# A nanobody against a Pedobacter N-acetyltransferase domain

A site that mixes aromatic side chains with charged groups and exposed backbone poses an awkward chemical problem. A binder must cover the nonpolar surface closely, yet any polar group it buries along the way loses contact with water and needs a new partner. Here the site belongs to an N-acetyltransferase domain-containing protein from Pedobacter, and the binder is a nanobody.

Target sequence: MKIIQSSTINPVQKKAIHDLWNQEYPAKLKHGELNDLDDYLSGLADVEYHLLTSPSEEVVGWALRFTRNNQPWFAVVIDSNLHGQGHGRRLLDEMKKHTAELNGWVIDHNKDLKENGEYYRSPLGFYLKNEFIILPETRLELEKMSAVAIRWVNKK

Starting nanobody: QVQLVESGGGSVQAGGSLRLSCAASGSTYNLDPMAWFRQAPGKGREGVAVIDNNKRYGDAVKGRFTISQDNAKNTLYLQMNSLKPEDTAMYYCAAGPATAMLPYRLDPSDYQYWGQGTQVTVSS

Modelled complex:
């Protein structure tokens, strides 16, 4: 599998990001239409994409890195059939090459349902294994989601 | 302990203009996105405008209202021109902490912080 980095995406890549988002995140967080994803992406500053592609060049995972509040933020989504194969670490390592820190939100419970009726599994353990720390006083509490902030800092 | 305080509401004749302000305090960051919502009597909250790296407006106010923000200050603005009686509502400032997981829509459920509101009344 290959990782493609770009500051722009084409319509096929955008469709894949949209479909993976709705497939893998809790159903409460879905984009209804492709235009909703466009609105979301247009609101991100300094966006960079990292796309995990299969040998047939299908996008099977993605990472976003962007600037908010003068800090680098990120999100990662991988097709759940590909979990546990080191692809998430590869995407994180690519992002880490380009920044001194990464900030993100993680749902730290397993109570939200995905579109397919399965529970969204918290990726908190994965990020802890990858040198992220929890910021326990920094929480996002909305009807749609409950999450804790996580942070990685380059120690070099 | 983010606090949002709206001001600039009042009464105006149809066709007039008002400028709303929202002062943010208690946090020096994470006021992205910021938004304006409104609620007329007996109705739910309606999205008016949102600002992040871009600007988006509800259909009812496109071309008449302008959202803006002072980047050096914690202040959000809504310039309301060509006001109509249908614009009569309580106007609320809202802000969310930054997240990559929400589609920052004109949806009140996307926002964590809210002001108390300021009344706008537009007479015929």
């Amino acid at each position: 599998m290959k990782i493609i980095q770009s500051s722009t995406i084409n319509p096929v890549q955008k469709k894949a990001i949209h479909d993976l988002w709705n497939q893998e995140y809790p159903a409460k967080l879905k984009h209804g239409e492709l235009n909703d994803l466009d609105d979301y992406l247009s609101g991100l500053a300094d966006v960079e994409y990292h796309l995990l592609t299969s040998p047939s060049e299908e996008v099977v995972g993605w990472a976003l890195r962007f600037t908010r509040n003068n800090q680098p933020w990120f999100a990662v989504v991988i097709d759940s059939n590909l979990h546990g194969q080191g692809h998430g670490r590869r995407l994180l390592d690519e992002m880490k090459k380009h920044t001194a820190e990464l900030n993100g939100w993680v749902i730290d419970h397993n109570k939200d349902l995905k579109e397919n009726g399965e529970y969204y599994r918290s990726p908190l353990g994965f990020y802890l294994k990858n040198e992220f720390i929890i910021l326990p006083e920094t929480r996002l509490e909305l009807e749609k989601m409950s999450a804790v902030a996580i942070r990685w800092v380059n120690k070099k | 302990q983010v606090q949002l305080v709206e001001s600039g509401g009042g009464s105006v004749q149809a066709g007039g203009s008002l400028r709303l302000s929202c002062a943010a305090s208690g946090s020096t960051y994470n006021l992205d996105p910021m938004a304006w919502f409104r609620q007329a009597p007996g109705k739910g909250r309606e999205g008016v405008a949102v600002i992040d790296n871009n600007k988006r407006y509800g259909d009812a106010v496109k071309g008449r209202f302008t959202i803006s923000q002072d980047n050096a200050k914690n202040t959000l603005y809504l310039q309301m021109n060509s006001l109509k009686p249908e614009d009569t509502a309580m106007y609320y400032c809202a802000a969310g902490p930054a997240t990559a997981m929400l589609p920052y829509r004109l949806d009140p459920s996307d926002y964590q912080y809210w002001g108390q509101g300021t009344q706008v009344t537009v007479s015929s």

All structures and binding changes described here are computational predictions, with no measurement to confirm them. Residues are numbered sequentially along each chain, not by an antibody scheme.

At the start, the nanobody's CDR3 loop lies against a nonpolar patch that includes target Tyr25, Phe66, Trp105 and Met145. CDR2 meets the stretch around target Gly43, and CDR1 reaches target Arg68. Each mutant is built on the best design so far, called the baseline, and compared with it.

## The rim of the site

The first mutant changes binder Asp52 to Ser in CDR2, where the aspartate rests against target Gly43. It is predicted to bind worse. Serine forms hydrogen bonds to the Gly43 backbone and to target Arg68, so the contacts alone do not explain the loss. The carboxylate may help shape the loop, or suit the nearby positive charge.

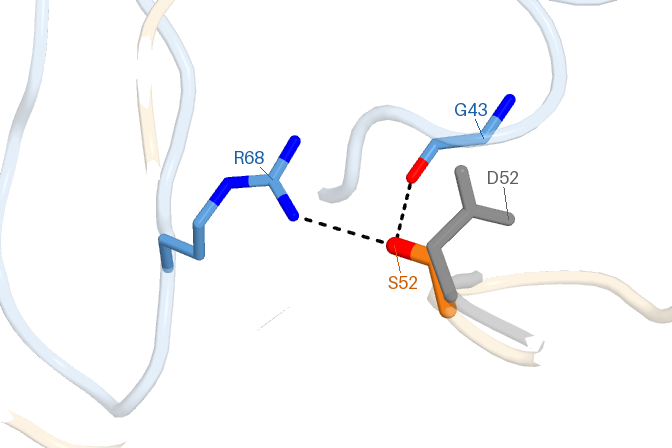
Asp52 to Ser near target Gly43 and Arg68, with the old side chain in gray, the new one in orange and target residues in blue. Throughout, dashed lines are the polar contacts of just the one model drawn; the description keeps to bonds found in a majority of the models.

In CDR1, binder Tyr29 only grazes target Asn69. Changing Tyr29 to Ile is predicted to be neutral. A backbone hydrogen bond to Asn69 appears, but seems to bring little net benefit, and the starting design remains the baseline.

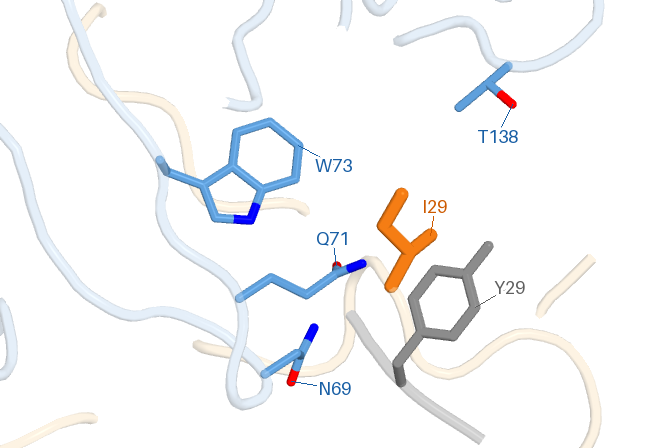
Tyr29 to Ile, with target Asn69, Gln71, Trp73 and Thr138.

Binder Gln112, in CDR3, packs against target Leu140 and hydrogen-bonds to the backbone of Glu141. With Gln112 to His, computed binding goes down. The ring lies along target Leu140, Glu141 and Leu142, but the hydrogen bond is gone. A flexible amide probably meets this exposed strand at an angle that histidine cannot match.

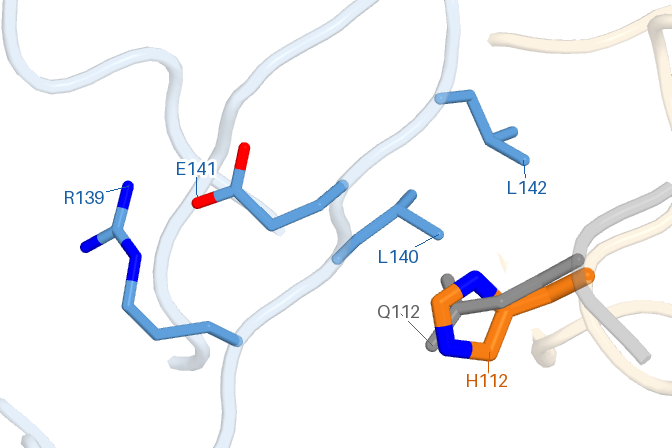
Gln112 to His beside target Arg139 through Leu142.

## CDR3 and the aromatic pocket

The next mutant combines four CDR3 edits: Pro97 to Tyr, Ala100 to Val, Leu106 to Phe and Asp110 to Asn. Beforehand, Pro97 lies on target Trp105 and Leu140, while Ala100 touches target Phe66 and Ala75 and makes a backbone hydrogen bond to Tyr40. Binder Leu106 has no persistent contact, and Asp110 forms a salt bridge with target Lys144.

The combination is predicted to be advantageous and becomes the baseline. Tyr97 keeps the proline's partners, Phe106 still makes no lasting contact, and Asn110 holds Lys144 through a hydrogen bond. Val100 retains the bond to target Tyr40 and now packs among Trp21, Tyr25, Tyr40 and Ala75. Fuller occupation of this aromatic pocket is a plausible reason for the gain, but no single edit can be credited.

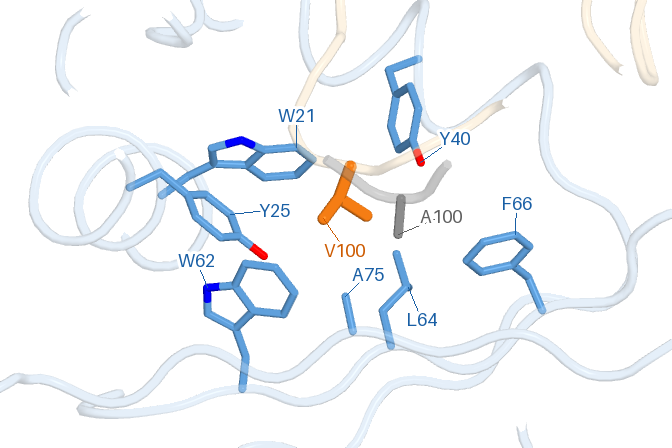
Ala100 to Val among target Trp21, Tyr25, Tyr40, Trp62, Leu64, Phe66 and Ala75.

Changing Asn110 to Gly removes the binder side chain that bonds to target Lys144. This is predicted to be deleterious. Glycine merely brushes target Leu142 and has nothing to extend toward the lysine, which suggests that the polar link matters.

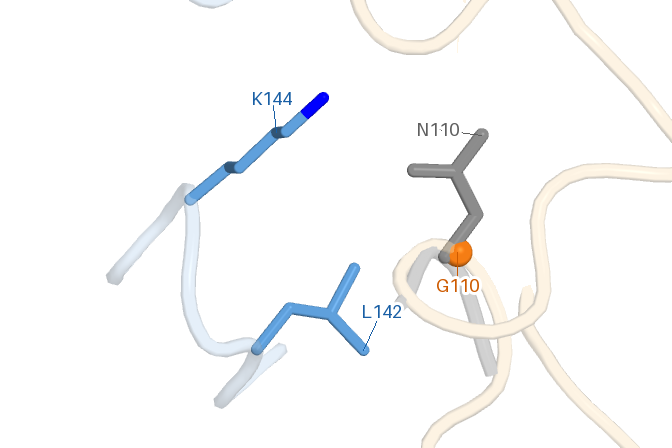
Asn110 to Gly, with target Leu142 and Lys144.

## Polar contacts across the loops

Binder Asn53 in CDR2 lies along target Gly43, Leu44 and Ala45, hydrogen-bonding to the backbone of the first two. Asn53 to Asp is predicted to be tolerated, with no clear gain, and is not kept. The aspartate bonds to the Ala45 backbone and forms a salt bridge with target Arg68, while binder Arg105 comes close to that same positive charge. The new attractions may simply offset this repulsion and the lost backbone bonds.

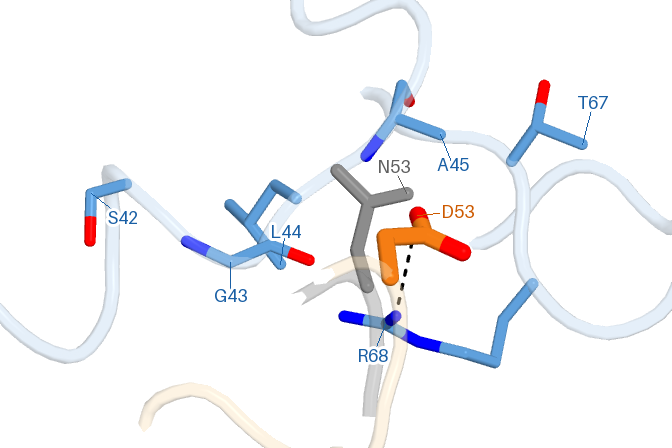
Asn53 to Asp, with target Ser42 through Ala45, Thr67 and Arg68.

Another mutant changes Asn110 to Ser, putting a hydroxyl in place of the amide that bonds to target Lys144. Computed binding falls. Like glycine, serine only skims target Leu142 and misses the lysine. Polarity alone is apparently insufficient without the necessary reach.

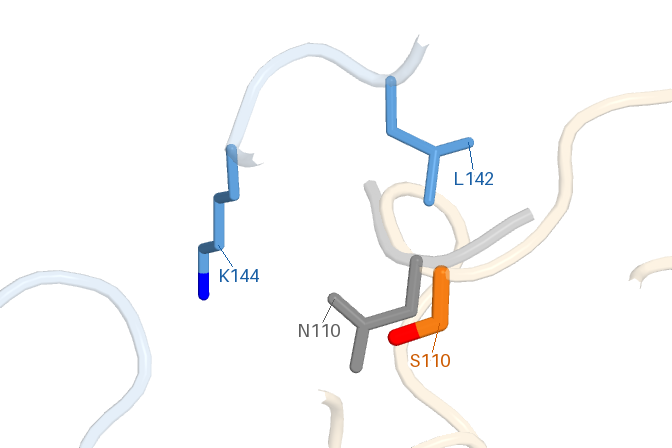
Asn110 to Ser, with target Leu142 and Lys144.

In the baseline, binder Asn30 of CDR1 hydrogen-bonds to target Asn69. The mutant carrying Asn30 to His is predicted to bind worse. Histidine packs on target Trp73 and Thr138 instead, and binder Leu102 loses its contact with target Leu142. The added ring contact probably does not repay the lost bond and the disturbance to CDR3.

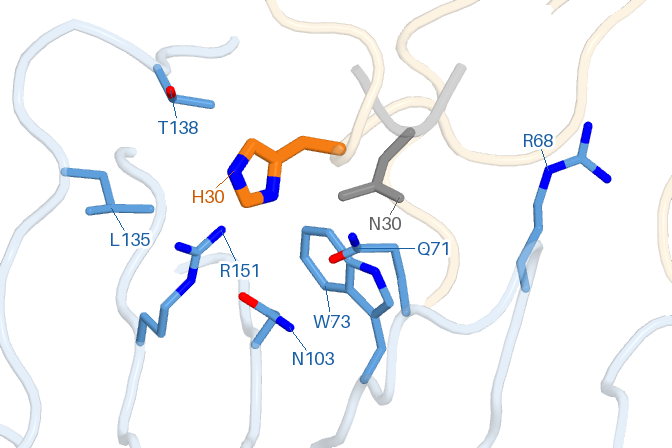
Asn30 to His, with target residues including Arg68, Gln71, Trp73 and Thr138.

## CDR1 and the helical flank

Four edits now come together: Tyr29 to Arg, Arg56 to Val, Pro103 to Asp and Arg105 to Tyr. In the baseline, binder Tyr29 rests on target Trp73 and Thr138. Binder Arg56 forms a salt bridge with target Asp39 and hydrogen-bonds to its backbone and to Ser42. Binder Pro103 and Arg105 lie against target His31 and Tyr40, respectively.

The set is predicted to be severely damaging. No reliable bound arrangement emerges, so new contacts cannot be described. Valine cannot reproduce the polar bonds of Arg56, and replacing a proline may loosen CDR3, but the cause cannot be assigned to any one edit.

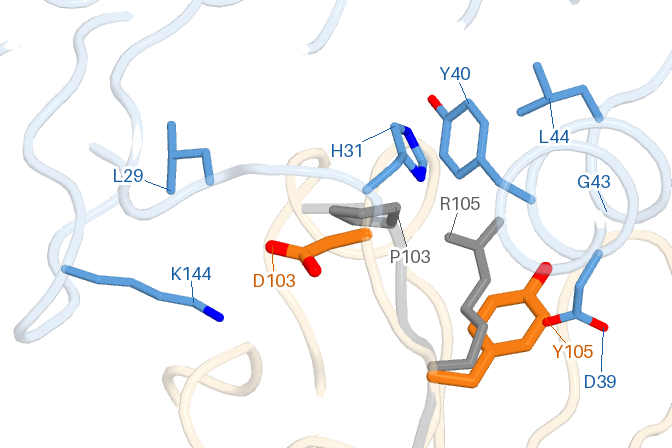
Pro103 to Asp and Arg105 to Tyr, with the mutant laid onto the baseline's pose near target His31, Asp39 and Tyr40.

A single edit, Tyr29 to Gln, replaces the binder ring that lies on target Trp73 and Thr138. Computed binding goes up, and this mutant becomes the baseline. Gln29 gives up that packing and makes a backbone hydrogen bond to target Asn69. Isoleucine made the same bond without benefit in the starting design, so the bond is unlikely to be the whole explanation. A flexible polar side chain may sit more comfortably at this edge.

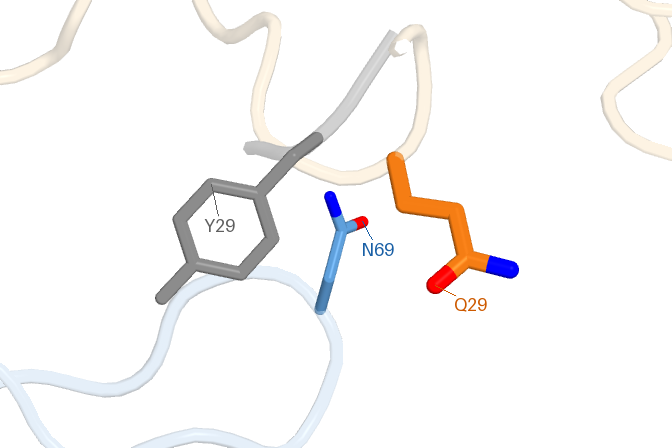
Tyr29 to Gln near target Asn69, with the old binder laid onto the new pose.

## Around Gly43 and the Leu140 strand

Binder Asp52 still rests against target Gly43. Asp52 to Thr is predicted to be strongly deleterious. Threonine keeps that contact, but binder Asn53, Arg56 and Val100 lose hydrogen bonds involving target Leu44, Asp39 and Trp21, respectively, while other contacts form. Since serine also fares poorly, the aspartate may support the surrounding loops in a way that a small hydroxyl side chain cannot.

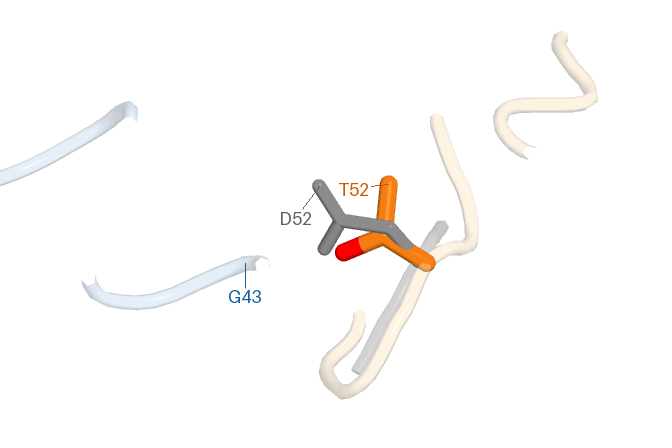
Asp52 to Thr beside target Gly43.

In this baseline, binder Gln112 packs on target Leu140 and bonds to the backbone of both Arg139 and Glu141. With Gln112 to Lys, the nanobody is predicted to bind much worse. Lysine is left touching target Leu142, and the link between binder Asn110 and target Lys144 also disappears. An amide can both donate and accept hydrogen bonds, whereas lysine only donates. Taken with the histidine result, this suggests that the strand favors the geometry of glutamine.

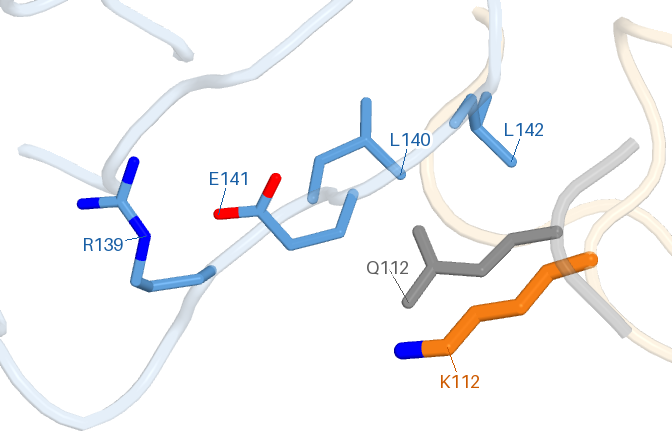
Gln112 to Lys beside target Arg139 through Leu142.

The edit Asn110 to Leu exchanges the binder's partner for target Lys144 for a hydrocarbon of similar size. Computed binding drops sharply. Leucine hardly contacts target Leu142, and binder Val100 loses its bond to target Trp21 and its packing on Tyr25. Glycine, serine and leucine all forfeit the lysine bond, which points to a need for both length and a hydrogen bond acceptor.

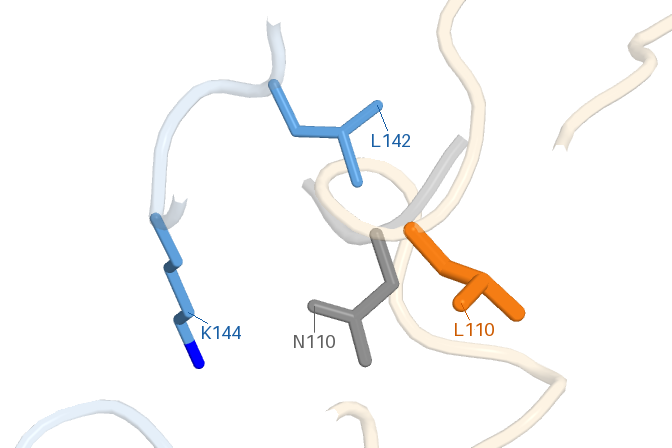
Asn110 to Leu, with target Leu142 and Lys144.

## The edges near Asp36 and Asn69

Binder Tyr104 in CDR3 makes only glancing contact with target Asp36. Tyr104 to Trp is predicted to be damaging. The larger ring does pack against Asp36, but may shield the carboxylate from water without offering it a compensating partner.

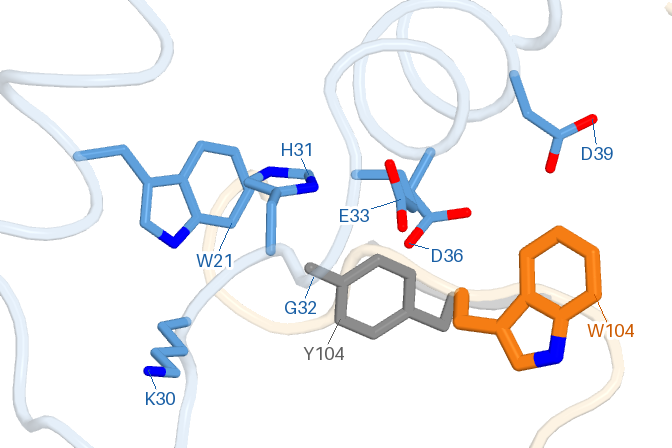
Tyr104 to Trp, with target residues including Lys30, His31, Asp36 and Asp39.

Binder Leu31 in CDR1 scarcely reaches target Asn69. After the edit Leu31 to Gly, computed binding goes down steeply. Glycine has no stable target contact, binder Gln29 loses its bond to Asn69, and binder Tyr97 leaves target Trp105 and Leu140. The leucine probably braces the loops from within, a role that its slight contact with the target would not reveal.

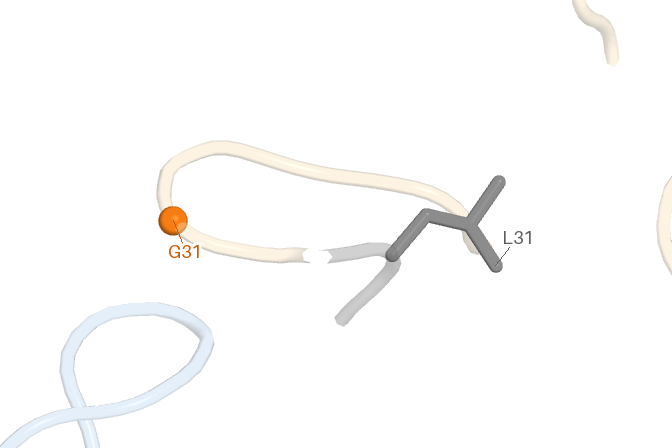
Leu31 to Gly, with the old binder laid onto the new pose and no target residue close enough to be drawn.

The next mutant changes Tyr104 to Arg, again at the binder position that grazes target Asp36. It is predicted to be beneficial and is adopted as the baseline. Arginine packs on Asp36 and hydrogen-bonds to the backbone of target Lys30, while binder Arg105 gains contact with target Asp39. Tryptophan also reaches Asp36, so the advantage likely comes from the backbone bond and a positive charge in acidic surroundings. These apparently outweigh the closeness of target Lys144, which carries the same charge.

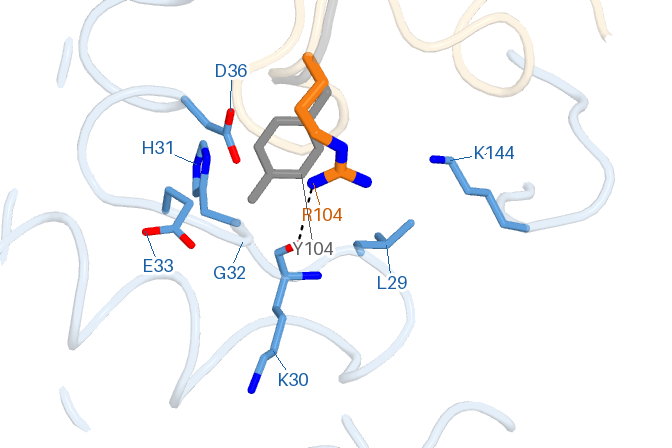
Tyr104 to Arg, with target Leu29 through Glu33, Asp36 and Lys144.

Changing Gln29 to Tyr restores the original binder residue where glutamine makes a backbone hydrogen bond to target Asn69. The reversion is predicted to bind far worse. Tyrosine bonds to target Arg68, Asn69 and Asn103 and packs widely on target Trp73, Trp105, Leu135, Thr138 and Ala149. Meanwhile, binder Tyr97 loses target Trp105 and Leu140, and binder Asn30 loses its bond to target Arg68. The ring may gain its contacts at the expense of more useful ones, consistent with the earlier preference for glutamine.

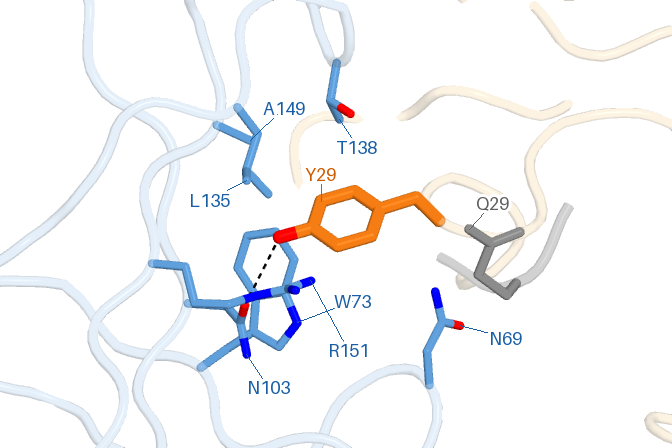
Gln29 to Tyr, with target residues including Asn69, Trp73, Asn103, Leu135 and Thr138.

Binder Arg105 lies against target Asp39 and Tyr40. Arg105 to Tyr, this time on its own, leaves computed binding essentially unchanged and is not kept. Tyrosine packs on the same residues, although some hydrogen bonds shift in CDR1 and CDR2. The position seems to need packing surface more than charge, making this edit a less likely sole cause of the earlier four-edit loss.

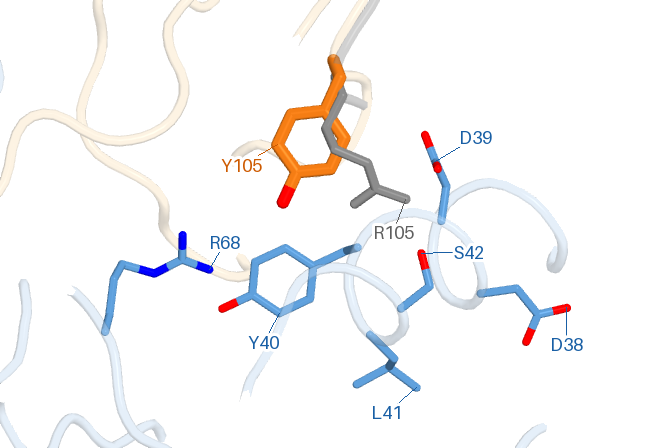
Arg105 to Tyr, with target Asp38 through Ser42 and Arg68.

## The assembled interface

The best design carries Tyr29 to Gln, Pro97 to Tyr, Ala100 to Val, Tyr104 to Arg, Leu106 to Phe and Asp110 to Asn. It is predicted to bind far better than the starting nanobody, and its interface is modelled with confidence.

Final nanobody: QVQLVESGGGSVQAGGSLRLSCAASGSTQNLDPMAWFRQAPGKGREGVAVIDNNKRYGDAVKGRFTISQDNAKNTLYLQMNSLKPEDTAMYYCAAGYATVMLPRRFDPSNYQYWGQGTQVTVSS

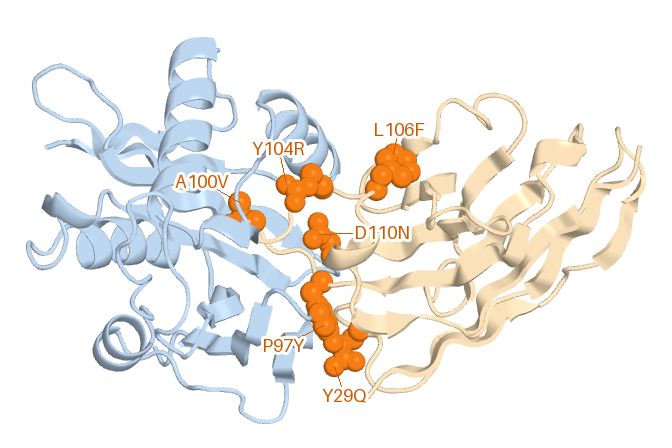
The whole final complex, with the target in pale blue, the binder in pale orange and side chains that differ from the start as orange spheres.

The predictions favor a nonpolar CDR3 core. Binder Val100 sits among target Trp21, Tyr25, Tyr40 and Trp62, Tyr97 covers target Trp105 and Leu140, and binder Met101 and Leu102 extend the packing toward target Met145. The individual contributions of these residues remain untested.

Around that core, the predictions favor polar side chains of the proper reach: Asn110 for target Lys144, Gln112 for the backbone of target Arg139 and Glu141, and Arg104 for the region of target Lys30 and Asp36. They also favor glutamine at binder position 29, asparagine at 30, and the retention of Leu31 and Asp52, which probably support the loops. Binder position 53 accepts Asn or Asp, and position 105 accepts Arg or Tyr.

The predictions argue against shortening or removing the polar group at binder position 110, replacing the amide at 112, and placing bulky rings at 29, 30 or 104. On this target, added packing at the rim tends to lower computed binding when it displaces a hydrogen bond or disturbs the CDR3 core.